# Side-chain swaps in a minibinder against a YCII-related domain-containing protein

Target, a YCII-related domain-containing protein: MTKYFLSLPHDSAEEPTMENMDPAELQEVIAAVGAFNTALVEAGAFVTAGGLQPPSSATTVDYSGDSPVLTPGPFAEAAEYLGGFWIIEAENDDVAIEWTKQASKALRSKIEVRALQEEPAA

Starting minibinder: SEEEVRRAKEVLRGFLRGLIEQFRRQGDERMVRRLEELLRELERARSNREVVRVLEELDEALRRSEHPAANFYFFYFFHRIFGGYMERVRSQ

Backbone model:
């Protein structure tokens, strides 16, 4: 089994808010994401999941030089920032991609999937 | 305002109904009953403070759940959608 990181992007222009969320759509998405998470757990594929606070609440900490530098906000401006994630277990890339299709459908969003680096064999 | 209360109720109703659907599918009858109780409380709410009280009770119910889906909903959807509203109302 290999662990895979599924990334849900945080598009600031499309971030869900009380003002821009369709209540009927919210109902459907919550139920669909719940069903997806249940399927992961029942298959033994669920490791963990989480949502991040908005990128505007982030701090970038840089101690690569002589002194620490703290800059409000995420890394330099980018088109997409991480908004939420799963870590799952799957036999191979094909299985992980099948799970990712389900996540993408439930959330109605792009989801990036990448394998975690493996520890060296003993 | 009355518009803000109505809007908050509409969105929270959608959120609660989605959760009820999920927990019903899982057979978690205790959580379903709790969420249905919160939905009834929401329908009676007439002020922003009363809606925030329902959100606080929902937050507590979700925090007591051991199900991974409840934790994900707490971090991803709950705070994104309702966090600013709750903070604004609490500060008034």
């Amino acid at each position: 089994m290999t662990k895979y990181f599924l990334s849900l992007p945080h598009d600031s222009a499309e971030e869900p808010t009380m003002e821009n969320m369709d209540p009927a759509e919210l109902q459907e998405v919550i139920a669909a994401v719940g069903a997806f998470n249940t399927a992961l757990v029942e298959a033994g594929a669920f490791v963990t999941a989480g949502g991040l606070q908005p990128p505007s609440s982030a701090t970038t900490v840089d101690y690569s030089g002589d002194s620490p530098v703290l800059t409000p906000g995420p890394f330099a401006e980018a088109a997409e920032y991480l908004g939420g994630f799963w870590i799952i277990e799957a036999e191979n890339d094909d299985v992980a991609i099948e799970w990712t299709k389900q996540a993408s459908k439930a959330l109605r969003s792009k989801i990036e999937v990448r394998a975690l680096q493996e520890e060296p064999a003993a | 305002s009355e518009e803000e209360v109505r809007r908050a109720k509409e969105v929270l109703r959608g959120f609660l109904r989605g959760l009820i659907e999920q927990f019903r599918r899982q057979g978690d009858e205790r959580m379903v009953r709790r969420l249905e109780e919160l939905l009834r409380e929401l329908e009676r709410a007439r002020s922003n403070r009363e809606v925030v009280r329902v959100l606080e009770e929902l937050d507590e119910a979700l925090r007591r759940s051991e199900h991974p889906a409840a934790n994900f909903y707490f971090f991803y959807f709950f705070h994104r959608i309702f966090g600013g509203y709750m903070e604004r109302v609490r500060s008034q």

All structures and binding changes described here are computational predictions, not experimental observations.

## Trial 1: G14A, F72A and Y73M

Together, G14A, F72A and Y73M gave a predicted gain and became the baseline, the design on which further swaps were made. In binder helix 4, Y73 had rested against target V33 and G34. M73 kept V33 and reached the target's strand residues G84, F85 and W86, perhaps because a flexible chain fitted where a rigid ring could not. Binder A72 still met target A49 and G50, while A14 in helix 1 settled against target P23, which glycine had only grazed. No swap could be credited alone.

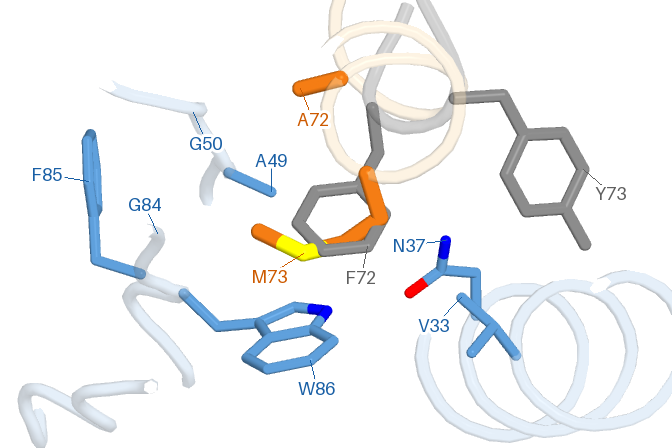
Y73M and F72A near target V33, A49, G50 and G84 to W86, with old side chains gray, new ones orange and target residues blue. These views use one predicted model apiece and draw its polar contacts as dashes; some don't hold up in repeat predictions, and the text doesn't count them.

## Trial 2: A70I

A70I was predicted to be tolerated, without benefit, and the baseline stood. This helix 4 position kept its backbone hydrogen bond to target N37 and added nonpolar contact with target V41 and F46. However, binder A72 lost target G50 and binder M73 lost target G84, which may have offset the addition.

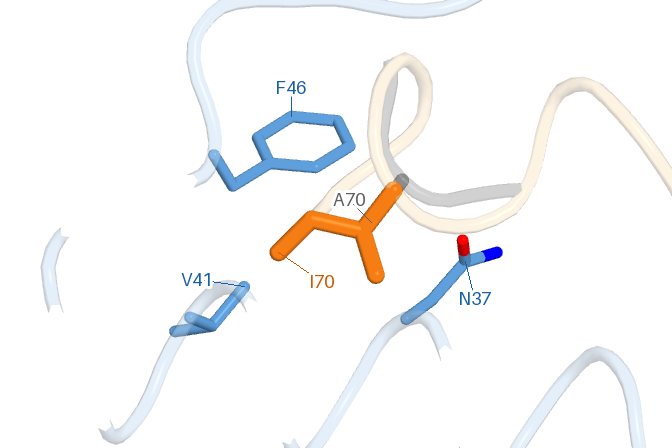
A70I beside target N37, V41 and F46.

## Trial 3: V11A

V11A ranked level with the baseline and was not kept. In helix 1, valine had leaned on target M18, which alanine hardly reached. Binder A14 gained target L26, while the salt bridge from binder R88 to target E19 disappeared. The valine's bulk appeared dispensable.

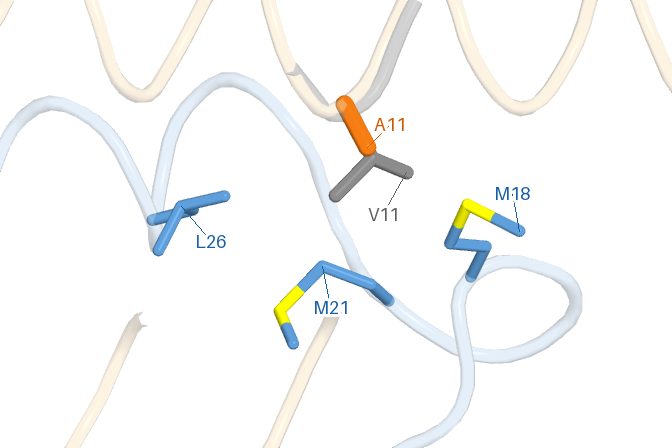
V11A with target M18, M21 and L26.

## Trial 4: Q22Y, A72I and F77G

The combination of Q22Y, A72I and F77G underperformed in silico and was dropped. In helix 1, Y22 still touched target G34 but lacked glutamine's hydrogen bonds to target G34, A35 and T38. Binder I72 kept target G50 but lost A49. In helix 4, F77 had lain against target V29, I30 and L107, and glycine left them all. Uncovering that hydrophobic patch was a plausible cause, though it was not isolated.

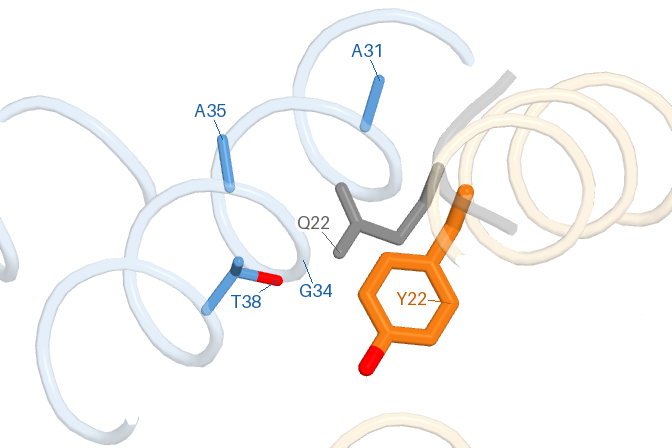
Q22Y next to target A31, G34, A35 and T38.

## Trial 5: R7Y, L19E and M73S

R7Y, L19E and M73S brought a predicted loss, so the baseline stayed. In helix 1, Y7 preserved arginine's hydrogen bonds to the backbone of target M18 and M21. Binder E19 still met target I30, but placed a charge against a nonpolar side chain. Binder S73 traded methionine's contacts with target V33 and G84 to W86 for a hydrogen bond to target N37. Either polar replacement could have weakened hydrophobic burial.

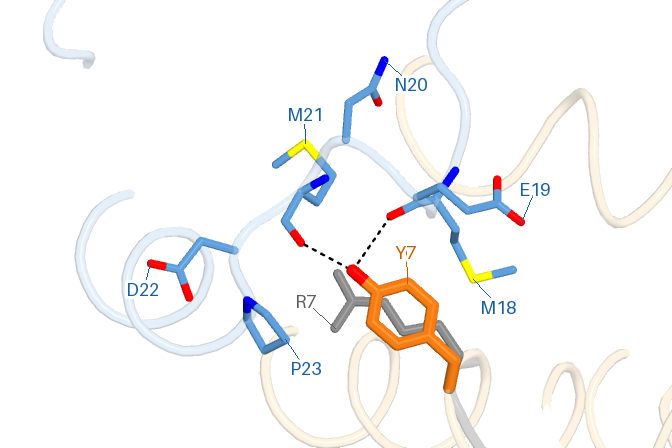
R7Y alongside the target stretch from M18 to P23.

## Trial 6: S65G

S65G made no appreciable predicted difference and was not carried forward. Neither residue at this binder loop position engaged the target consistently, which fitted the neutral result.

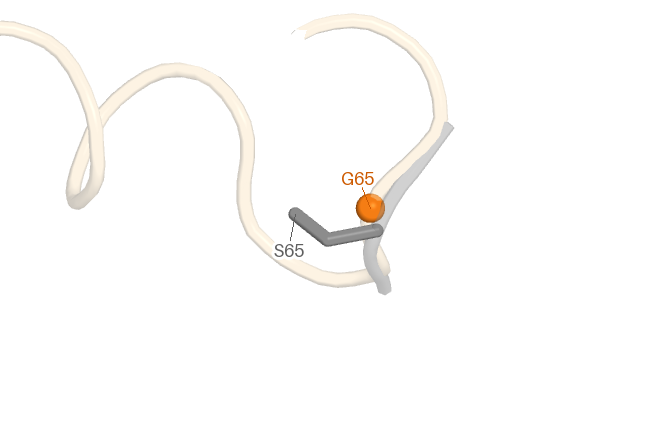
S65G, with no target residue near enough to be drawn.

## Trial 7: A72K, Y76I and I81F

With A72K, Y76I and I81F, all in helix 4, the design was expected to be a far weaker binder and was discarded. Binder A72 had sat against target A49 and G50, whereas the long, charged lysine only skimmed them. Binder Y76 had met target L8, G51 and G83, while isoleucine met G50, G51 and G84. Binder F81 retained target M21 and L26 but lost M18.

Helix 1 also lost interactions with target I30, A31 and G34. This suggested that a poor fit along helix 4 had shifted the wider interface, although the responsible swap remained unknown.

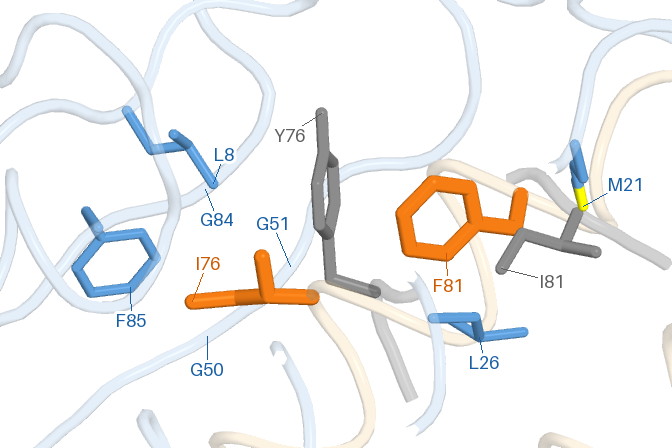
Y76I and I81F among target L8, M21, L26, G50, G51 and G84.

## Trial 8: Y76L

On its own, Y76L was predicted to be tolerated, and the baseline kept tyrosine. Leucine gave up target L8 but still covered target G51 and G83. Glycines leave the backbone accessible, and an aliphatic side chain apparently lay there about as well as a ring.

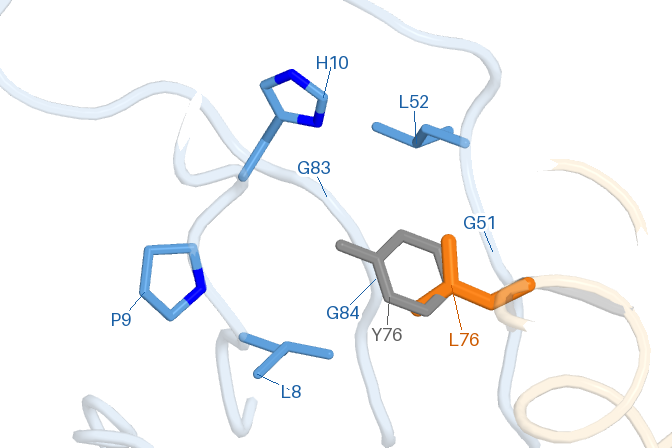
Y76L near target L8, H10, G51 and G83.

## Trial 9: Q22A

Q22A outperformed the baseline in silico and replaced it. Glutamine had contacted target G34 and formed hydrogen bonds to target T38 and the backbone of G34 and A35. Alanine merely brushed target I30 and G34, and binder M73 lost target V33 and F85.

The contacts did not readily explain the gain, though a like-charge approach between binder E4 and target E19 also vanished. A small residue may have fitted more easily against the target helix, or avoided the cost of stripping water from an amide.

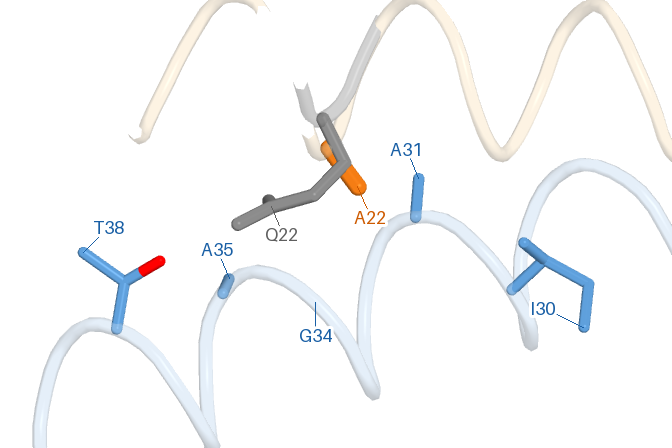
Q22A facing target I30, G34, A35 and T38.

## Trial 10: A70V and F75I

The pair A70V and F75I was predicted to be advantageous and joined the baseline. Binder V70 kept alanine's backbone hydrogen bond to target N37 and its contact with target F46, and now also nestled against N37. Position 75 in helix 4 had no lasting contact with the target before or after. Nearby, binder M73 regained target V33 and F85, and binder F74 gained V33, while binder F77 lost target V29.

Better seating of helix 4 was a possible explanation. Valine was not tested alone, and isoleucine had been neutral there on an earlier baseline, so an indirect effect of F75I remained possible.

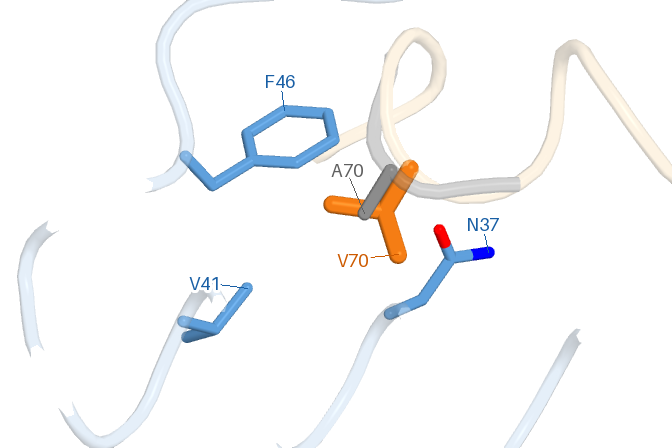
A70V beside target N37, V41 and F46.

## Trial 11: F74G

F74G was predicted to be damaging and was rejected. The ring, on helix 4, had spanned target I30, V33 and G34, and glycine held none of them. Binder V70 also lost its hold on target N37 and F46, although the backbone of binder A69 took up a hydrogen bond to N37. This single swap suggested that F74 both covered the target helix and positioned its own neighbors. Glycine's flexibility may also have loosened the binder helix.

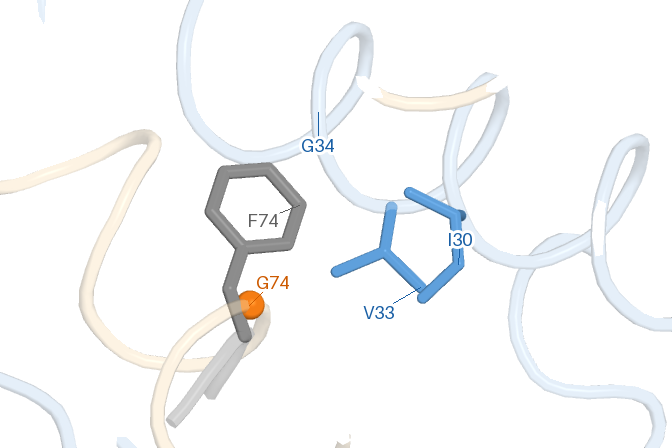
F74G opposite target I30, V33 and G34.

## Trial 12: M73I

M73I came out even with the baseline in silico, and methionine stayed. Isoleucine maintained contact with target V33, G84 and W86, losing only F85. The site seemed to accept either aliphatic shape.

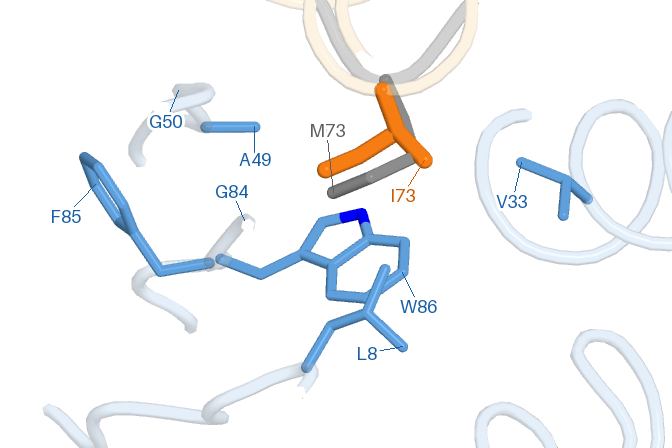
M73I among target V33, G84, F85 and W86.

## Trial 13: R7W

Neither a gain nor a loss was predicted for R7W, which was set aside. Tryptophan kept the hydrogen bond to the backbone of target M18, lost the one to M21, and rested against target M18 and P23. The added nonpolar contact may have compensated, and a positive charge did not appear necessary here.

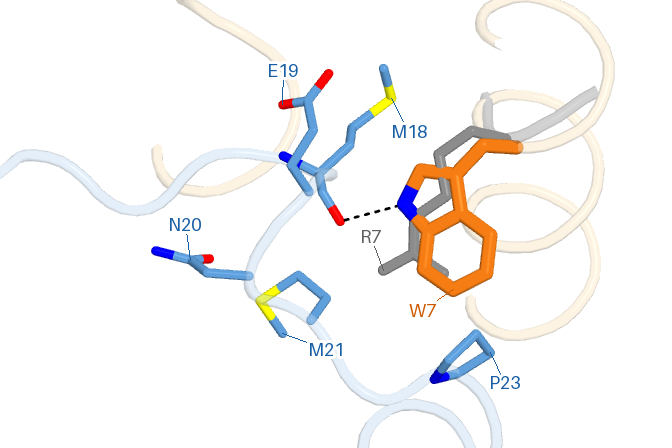
R7W near target M18, M21 and P23.

## Trial 14: E21Q, F82L and Y85W

E21Q, F82L and Y85W were jointly predicted to be tolerated, leaving the baseline unchanged. In helix 1, Q21 touched target A31 as glutamate had. In helix 4, L82 and W85 both stayed on target M18, and binder I81 picked up target P16. The target methionine thus kept hydrophobic neighbors, whose exact shapes seemed to matter little.

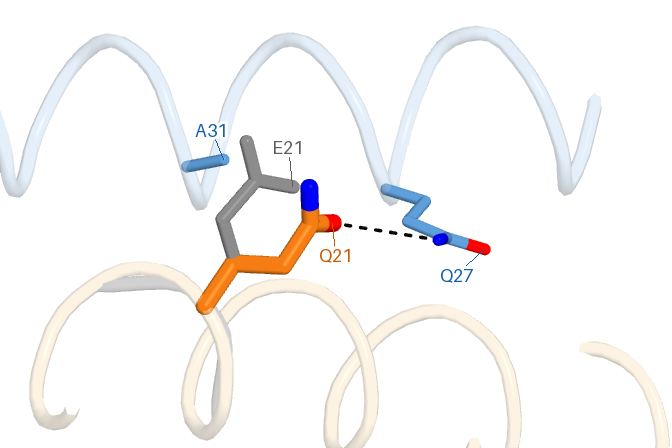
E21Q with target Q27 and A31.

## Trial 15: F15Y and Y76L

Combining F15Y with Y76L left the ranking essentially unmoved, and neither was adopted. In helix 1, Y15 covered target L26 and I30 as phenylalanine had. Binder L76 retained target G51 and G83 but lost L8, along with the hydrogen bond that tyrosine made to target H10 in this baseline. That bond therefore seemed inessential.

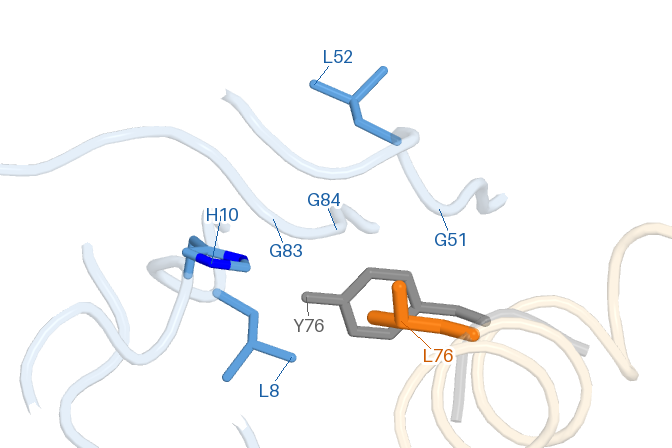
Y76L beside target L8, H10, G51 and G83.

## Trial 16: R7Y, F74T and Y76L

The design carrying R7Y, F74T and Y76L ranked worse and was not retained. Binder Y7 bonded to the backbone of target M18 but no longer to M21, and binder L76 held only target G51. Where F74 had covered target I30, V33 and G34, the small, polar threonine scarcely reached V33. F74T was the likeliest cause, given the predicted loss with F74G and the tolerance of Y76L, but R7Y was never tested alone.

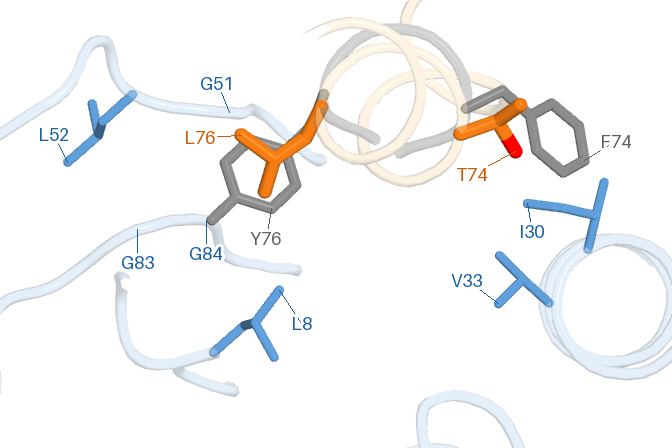
Y76L and F74T with target L8, I30, V33, G51 and G83.

## Trial 17: R17Q and F77V

R17Q with F77V was neutral in silico, and the baseline remained. In helix 1, Q17 preserved arginine's contact with target Q27. Binder V77 kept target I30 but lost L8 and L107, while binder M73 reached L107 and binder Y76 gained target G84. Neighbors may have filled in for the smaller side chain, which still offered nonpolar surface that glycine had lacked in trial 4.

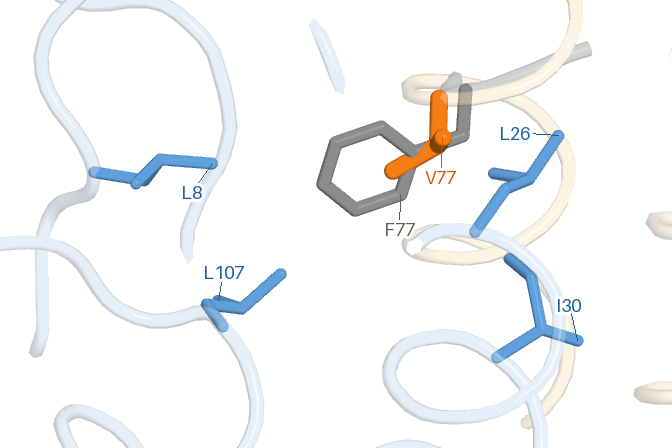
F77V near target L8, L26, I30 and L107.

## The resulting design

The best design was the baseline from trial 10, carrying G14A, Q22A, A70V, F72A, Y73M and F75I. It ranked far better than the start, and its interface was predicted with confidence.

Final sequence: SEEEVRRAKEVLRAFLRGLIEAFRRQGDERMVRRLEELLRELERARSNREVVRVLEELDEALRRSEHPAVNAMFIYFFHRIFGGYMERVRSQ

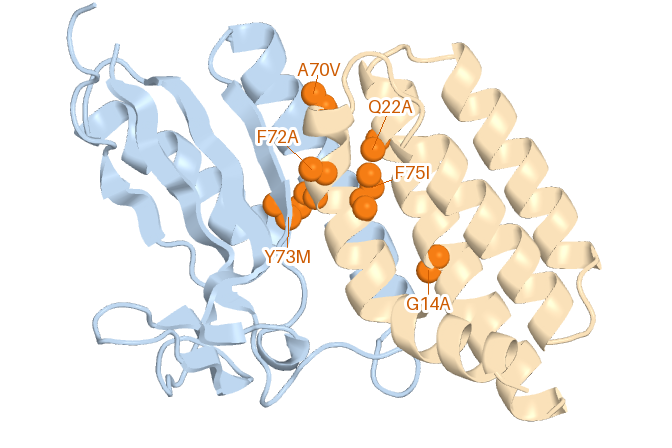
The whole final complex, with the target pale blue, the binder pale orange and side chains that differ from the start as orange spheres.

## What the predictions favored

The predictions favored a largely hydrophobic face built from binder helices 1 and 4. The clearest requirement was at binder position 74, where phenylalanine covered target I30, V33 and G34. Other binder positions allowed more latitude: methionine or isoleucine at 73 against target V33, G84 and W86, tyrosine or leucine at 76 over target G51 and G83, and phenylalanine or valine at 77 against target I30.

Alanine was preferred to glutamine at binder position 22, opposite target G34, despite the lost hydrogen bonds. Compact residues also suited binder positions 14, 70 and 72, though their gains came only in combinations. Around target M18, L26 and I30, the best design used hydrophobic side chains at binder positions 15, 19, 81, 82 and 85. Position 7 supplied a hydrogen-bond donor to the target's loop backbone, with arginine or tryptophan serving alike.

The predictions argued most directly against a small residue at binder position 74. Less certainly, because the swaps came in groups, they argued against glycine at 77, a bulky ring at 22, glutamate at 19 and serine at 73. The combination most worth avoiding was A72K, Y76I and I81F, which gave the largest predicted loss.